Designing a nanobody against a bacterial Sel1 repeat family protein

The target, a Sel1 repeat family protein or possibly one domain of it: MLFELGMTYATGRDVPADLVSAHKWFNLAAMKGNRDAVRYRKEISEEMTSADIAEAQRAAREWLTMQ

The starting nanobody, numbered sequentially along its chain: QVQLVESGGSLVQPGGSLRLSCAASGRTLSNDNIGWFRQAPGKEREFVAAINSDGGNKNYADSAKGRFTLSRDNTKNTVYLQMNSLKPDDTAVYYCAAANGLVITRRPERYDYWGQGTQVTVSS

The predicted pose of the binder on its target:
Amino acid sequence: MLFELGMTYATGRDVPADLVSAHKWFNLAAMKGNRDAVRYRKEISEEMTSADIAEAQRAAREWLTMQ
Amino acid sequence: QVQLVESGGSLVQPGGSLRLSCAASGRTLSNDNIGWFRQAPGKEREFVAAINSDGGNKNYADSAKGRFTLSRDNTKNTVYLQMNSLKPDDTAVYYCAAANGLVITRRPERYDYWGQGTQVTVSS
């Protein structure tokens, strides 16, 4: 679920591409041990600004506090 | 061995249209992001447009927006760049390039395979 959300936003399949959202979901999937999410998070980070990465990290923390 | 071959470049009048093709052999493009770049004499190679592997995500340089359209036909292992409303400033050698990655990129150093280029000339 989390990893597939990351893939959906990274590729723009079914939704407009959004790397901030993709990074968020890959962060959360990586925390649950998904190794592909670690690799894809690194890959998309190379196309993101530091501000975008910070926002993705903030959004991931916010999601975790709502669980 | 991987080869990318561009075709469709020619001489056109301002306001004209061309369709460029990027065809691959030795590699199936359906898993690749394809970028188009151009280089005019005395200038650095610049990004024109890119399309991701399934065609769902496309990115255009500001100079191309509204005039150029990407498409791909994976049954023919080919990506197309439709160029409309051509201007003299579009005169350049156009290159296609392929990258294996999750997301499209404007950075030429991220592309692993390059074609030899096709000349587009827009007469003033």

All structures and binding effects here come from computation rather than measurement.

Does making Leu102→Pro and Arg107→Ser in the binder's CDR3 loop hurt binding to the target? Yes, predicted binding suffers. Neither this candidate nor the starting design, our baseline, can be placed reliably on the target, so no contacts explain the loss.

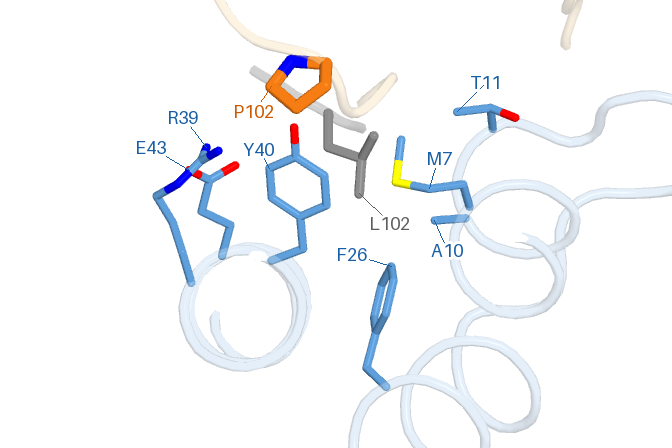
Binder Leu102→Pro near target Met7, Ala10, Phe26 and Tyr40, with the old side chain gray, the new one orange and target residues blue. The close-ups each come from a single predicted structure, whose polar contacts are dashed; the description keeps to bonds found in a majority of the models.

Is the candidate with Leu102→Asn and Arg107→Tyr a weaker or stronger partner for the target? Weaker, the prediction suggests, and its position is again uncertain. A hydrophobic side chain turns polar and a positive charge disappears, but either could be responsible.

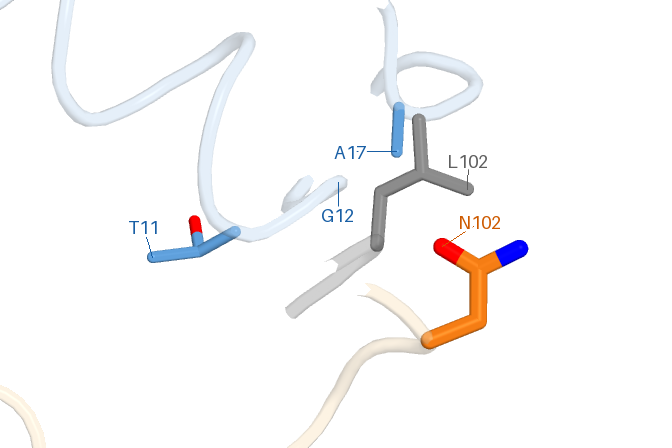
Binder Leu102→Asn with target Thr11, Gly12 and Ala17, the old binder overlaid on the new pose.

With Val103→Tyr and Ile104→Asn, also in CDR3, does the binder become less sticky toward the target? Yes, it is predicted to be less sticky. Two aliphatic side chains give way to a bulky ring and a polar amide, though no trustworthy interface shows which matters.

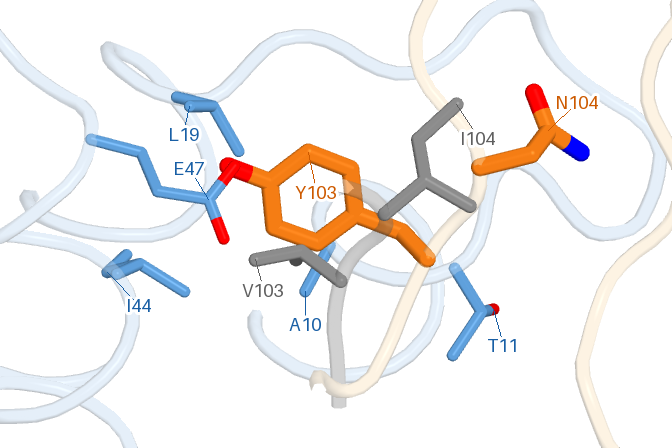
Binder Val103→Tyr and Ile104→Asn with target Ala10, Leu19, Ile44 and Glu47.

Do Asn52→Asp in CDR2 and Thr105→Asn in CDR3 make the binder–target association less stable? Yes, the modelled association becomes less stable. The pair adds a negative charge and replaces a hydroxyl with an amide. Without a settled binding mode, the cause stays open.

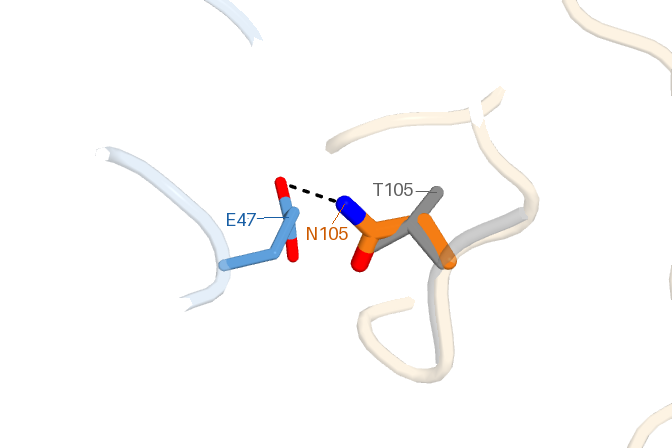
Binder Thr105→Asn with target Glu47.

Before ordering a binder with Ile104→Val and Arg110→Phe in CDR3, should we expect binding to suffer? Yes, predicted binding falls. One side chain shortens and another trades its charge for an aromatic ring, with no dependable contacts to judge them by.

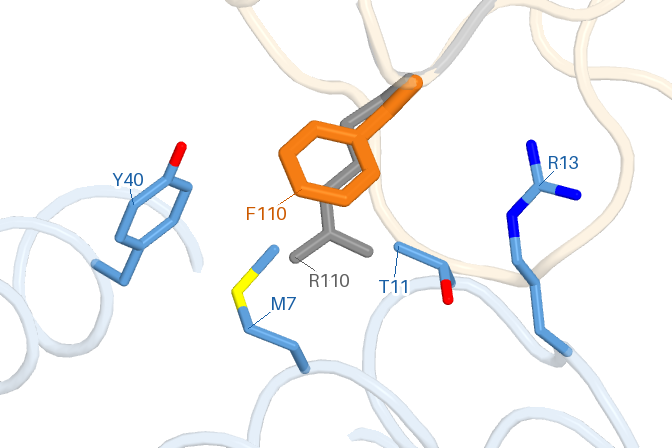
Binder Arg110→Phe with target Met7, Thr11, Arg13 and Tyr40, the old binder overlaid on the new pose.

Is the Gly101→Pro candidate a weaker or stronger partner? Weaker, by prediction. Proline restricts the backbone and may bend CDR3 unfavorably, but that is a guess while the docking remains uncertain.

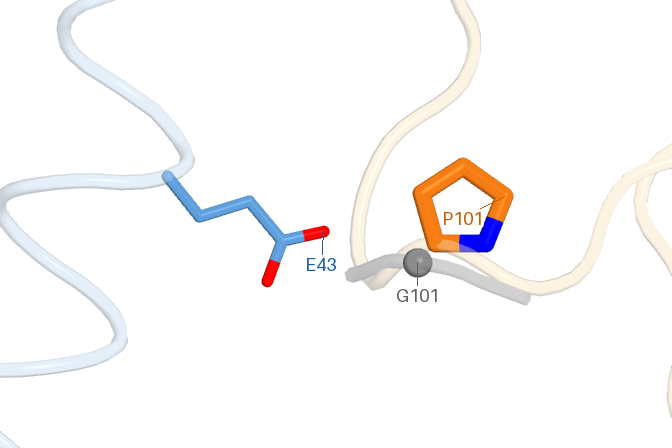
Binder Gly101→Pro with target Glu43.

Does the binder lose stickiness with Val103→Ile and Arg107→Tyr? Yes, computed binding weakens, still without a reliable placement. Every candidate so far that removes binder Arg107 has fared worse, though always with a second substitution. The starting design remains the baseline.

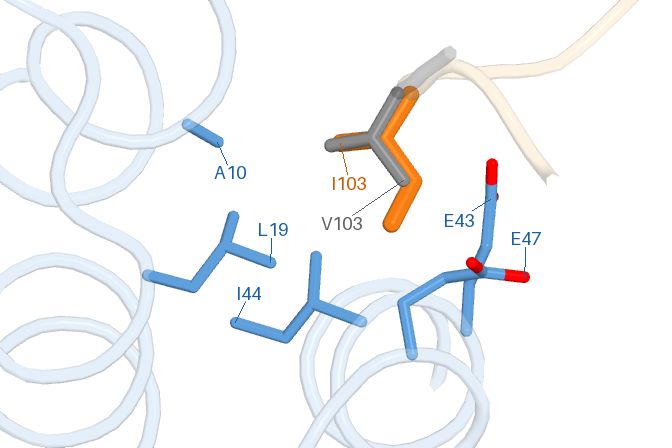
Binder Val103→Ile with target Ala10, Leu19, Glu43, Ile44 and Glu47.

Does Asp54→Asn in CDR2 make the association less stable? No, it is predicted to become more stable, and this candidate is the new baseline. The binder now has a credible position, with its Asn54 just brushing target Thr11 and Arg13. Shedding a negative charge may suit a site rich in glutamates, but these faint contacts do not explain the gain.

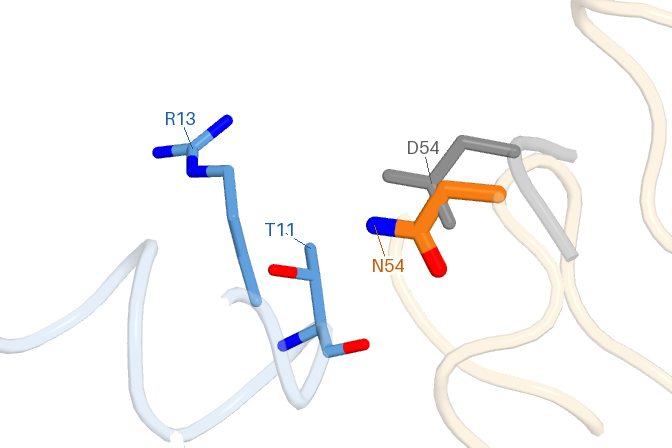
Binder Asp54→Asn with target Thr11 and Arg13.

Would Leu29→Ile in CDR1 hurt binding? No, it is essentially neutral in the prediction. Neither side chain makes a lasting contact with the target, which fits the small effect of exchanging such similar residues. The baseline keeps Leu29.

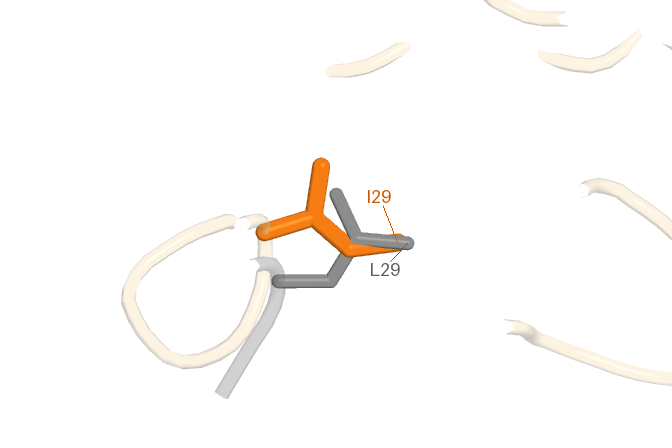
Binder Leu29→Ile, with no target residue close enough to draw.

Does Leu102→Trp give a weaker or stronger partner? A much weaker one, the prediction suggests. In the baseline, binder Leu102 nestles against target Met7, Ala10, Phe26 and Tyr40, while its backbone hydrogen bonds to target Glu43. With tryptophan, the binder loses its defined position. This hydrophobic patch seems to need leucine's size and shape, which would also fit the earlier results with proline and asparagine.

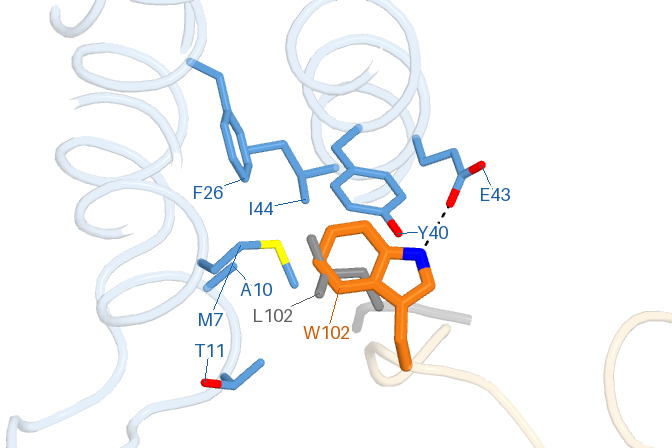
Binder Leu102→Trp with target Met7, Ala10, Phe26, Tyr40 and Glu43.

With Gly56→Glu in CDR2 and Arg107→Ser, does the binder become less sticky? Yes, less sticky by prediction. In the baseline, binder Gly56 grazes target Thr11 and Gly12, and binder Arg107 hydrogen bonds to the backbone of target Glu46. The candidate has no reliable placement. Glutamate may crowd the CDR2 approach, or serine may be too short to replace arginine's bond.

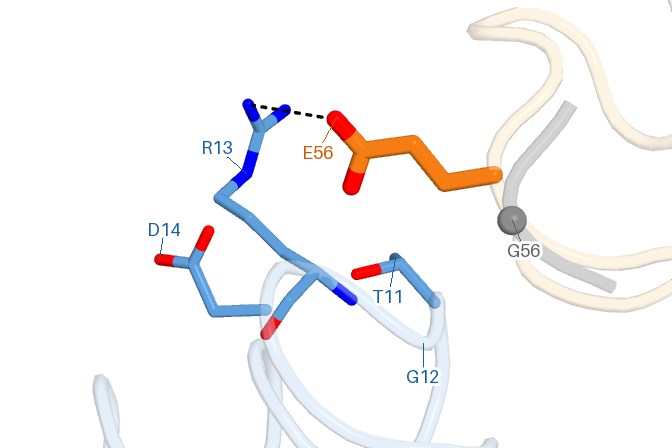
Binder Gly56→Glu with target Thr11, Gly12, Arg13 and Asp14.

Do Asn54→Gln and Arg110→Ala destabilize the association? Yes, predicted stability drops. Binder Asn54 has only glancing contact with target Thr11 and Arg13, whereas binder Arg110 forms a salt bridge with target Glu46. After the substitutions, the binding mode is uncertain. Alanine cannot make that bridge, a plausible cause, although the longer glutamine may contribute.

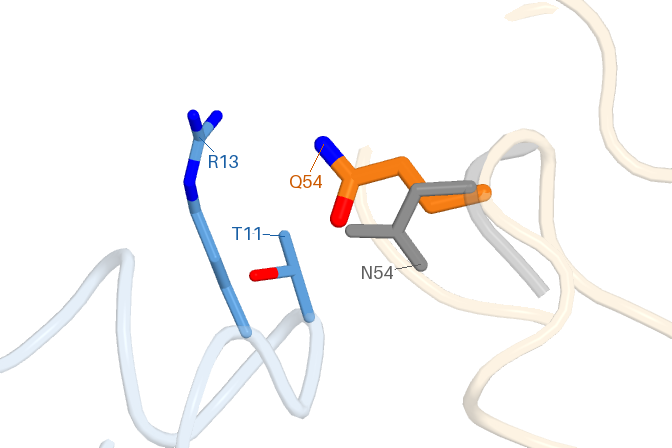
Binder Asn54→Gln with target Thr11 and Arg13.

Before Val103→Leu goes on an order sheet, should we expect it to hurt binding? Yes, predicted binding suffers badly. Binder Val103 rests against target Ala10 and Ile44, and with leucine no convincing complex emerges. Both residues are hydrophobic, so the likely problem is fit. The space may suit only a compact side chain, consistent with the earlier tyrosine and isoleucine candidates.

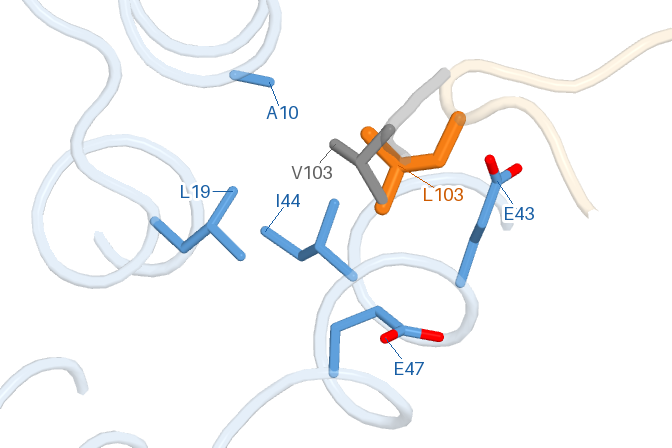
Binder Val103→Leu with target Ala10, Leu19, Glu43, Ile44 and Glu47.

Is the candidate with Ile104→Pro and Arg110→Lys a weaker or stronger partner? Far stronger in the prediction, and both substitutions enter the baseline. The local contacts hardly change: binder Pro104 skims target Glu47 as isoleucine does, and binder Lys110 keeps the salt bridge to target Glu46. New hydrogen bonds appear elsewhere, from binder Asn57 to the backbone of target Ala10 and from the backbone of binder Arg106 to target Glu47. Proline may hold CDR3 in a favorable shape, but its effect cannot be separated from lysine's.

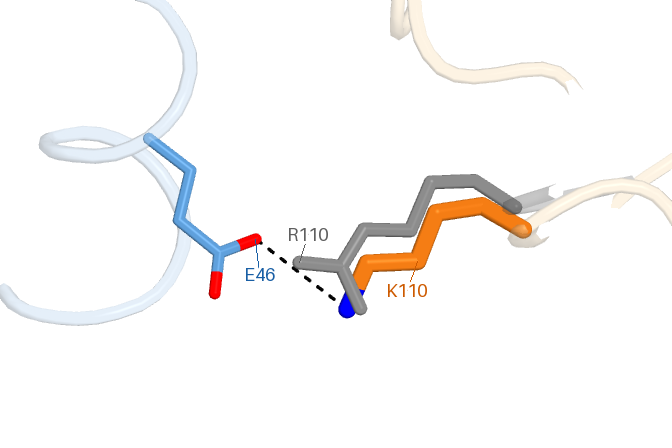
Binder Arg110→Lys with target Glu46.

Does the binder become less sticky with Leu102→Tyr and Thr105→Asn? Yes, it is predicted to be far less sticky. In the baseline, binder Leu102 covers target Met7, Ala10, Phe26 and Tyr40 and bonds through its backbone to target Glu43, while binder Thr105 hydrogen bonds to target Glu47. The candidate finds no dependable position. Tyrosine may be too bulky, as tryptophan seems to be, but asparagine could also disrupt the bond at position 105.

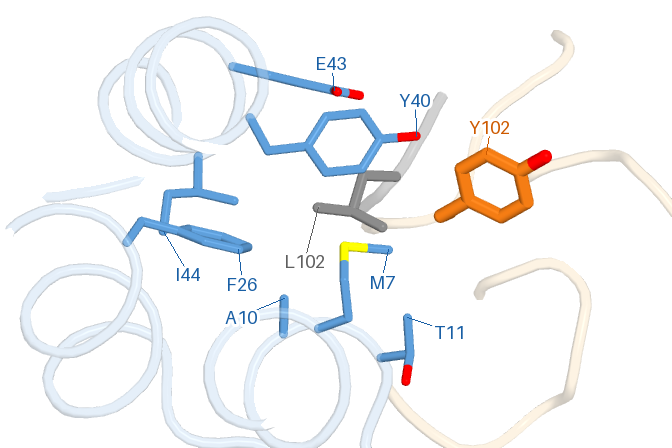
Binder Leu102→Tyr with target Met7, Ala10, Phe26, Tyr40 and Glu43.

Do Ile34→Val in CDR1 and Gly101→Arg in CDR3 make the association less stable? No, the modelled association becomes more stable, and both are carried into the baseline. Binder position 34 has no steady target contact either way. Binder Gly101 only grazes target Glu43, whereas arginine lies against it and forms salt bridges with target Glu43, Glu46 and Glu47. The backbone hydrogen bond from binder Arg106 to target Glu47 is lost. A long, positive side chain in this acidic cluster is the likelier source of the gain, though it is not tested alone.

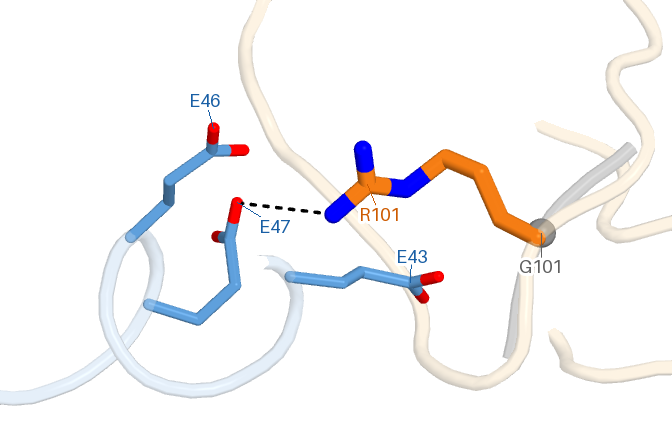
Binder Gly101→Arg with target Glu43, Glu46 and Glu47.

Would Asn33→Val in CDR1 and Asn100→Glu in CDR3 hurt binding? No, they are predicted to help, and both join the baseline. Neither position holds a lasting contact with the target before or after, so contacts do not account for the result. An indirect effect on loop shape is possible.

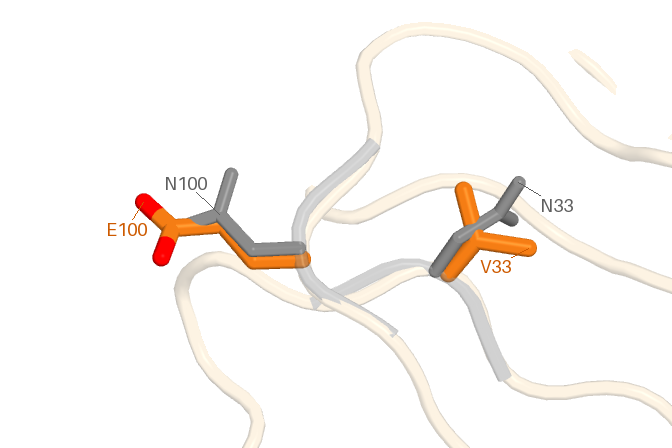
Binder Asn33→Val and Asn100→Glu, with no target residue close enough to draw.

Do Asn52→Tyr and Val103→Ile make a weaker or stronger partner? Much weaker, by prediction. Binder Asn52 hydrogen bonds to the backbone of target Thr11, whereas tyrosine just leans on that residue. Binder Ile103 keeps valine's backbone bond to target Glu43 and its contact with Ile44, but trades packing on target Ala10 and Glu43 for Glu47. Binder Gly56 gains a backbone-to-backbone bond with target Thr11, yet binder Asn57 loses contact with target Ala17, and binder Leu102 with target Ala10 and Phe26. The larger side chains together appear to shift the binder off its hydrophobic seat, so the baseline stands.

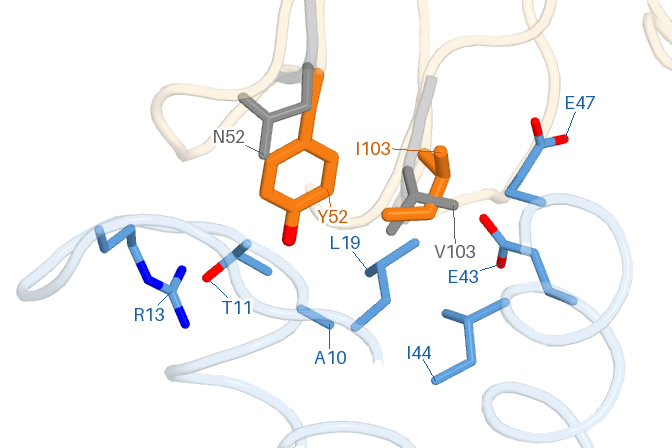
Binder Val103→Ile and Asn52→Tyr with target Ala10, Thr11, Glu43, Ile44 and Glu47.

Which design comes out best overall? It is the one carrying Asn33→Val, Ile34→Val, Asp54→Asn, Asn100→Glu, Gly101→Arg, Ile104→Pro and Arg110→Lys. It is predicted to bind far better than the starting design, with a confidently modelled interface.

Its sequence: QVQLVESGGSLVQPGGSLRLSCAASGRTLSNDVVGWFRQAPGKEREFVAAINSNGGNKNYADSAKGRFTLSRDNTKNTVYLQMNSLKPDDTAVYYCAAAERLVPTRRPEKYDYWGQGTQVTVSS

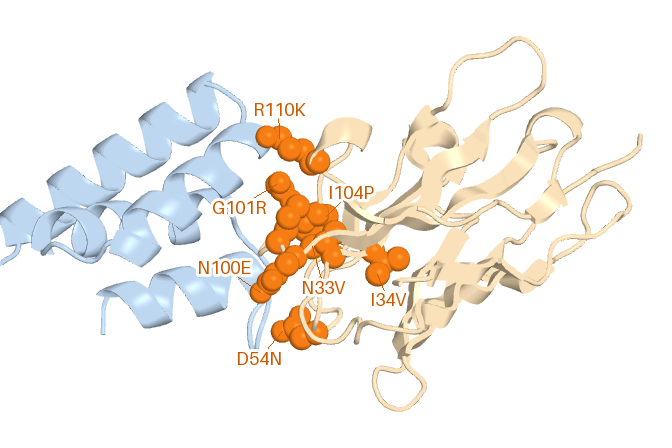
The whole final complex, with the target pale blue, the binder pale orange and side chains that differ from the start as orange spheres.

What does this target want from a binder? The predictions favor a closely fitted hydrophobic center. Binder Leu102 sits against target Met7, Ala10, Thr11, Phe26 and Tyr40, and binder Val103 against target Ala10, Glu43 and Ile44. Both also hydrogen bond through their backbones to target Glu43.

Along the target's acidic helix, they favor positive charges and hydrogen bond donors. Binder Arg101 forms salt bridges with target Glu43 and Glu47, and binder Lys110 with target Glu46. Binder Thr105 bonds to target Glu47, and binder Arg107 to the backbone of target Glu46. In CDR2, small neutral amides suit the site, with binder Asn52 and Asn57 bonding to the backbone of target Thr11 and Ala10, and Asn57 also touching target Ala17. Asparagine is preferred to aspartate at binder position 54, and proline at 104 may support the loop.

The predictions argue most directly against tryptophan at binder position 102, leucine at 103 and proline at 101. With less certainty, because the substitutions come in pairs, they also discourage other replacements at 102 and 103, acidic residues at 52 and 56, a bulky ring at 52, asparagine at 105, and loss of the positive side chains at 107 and 110.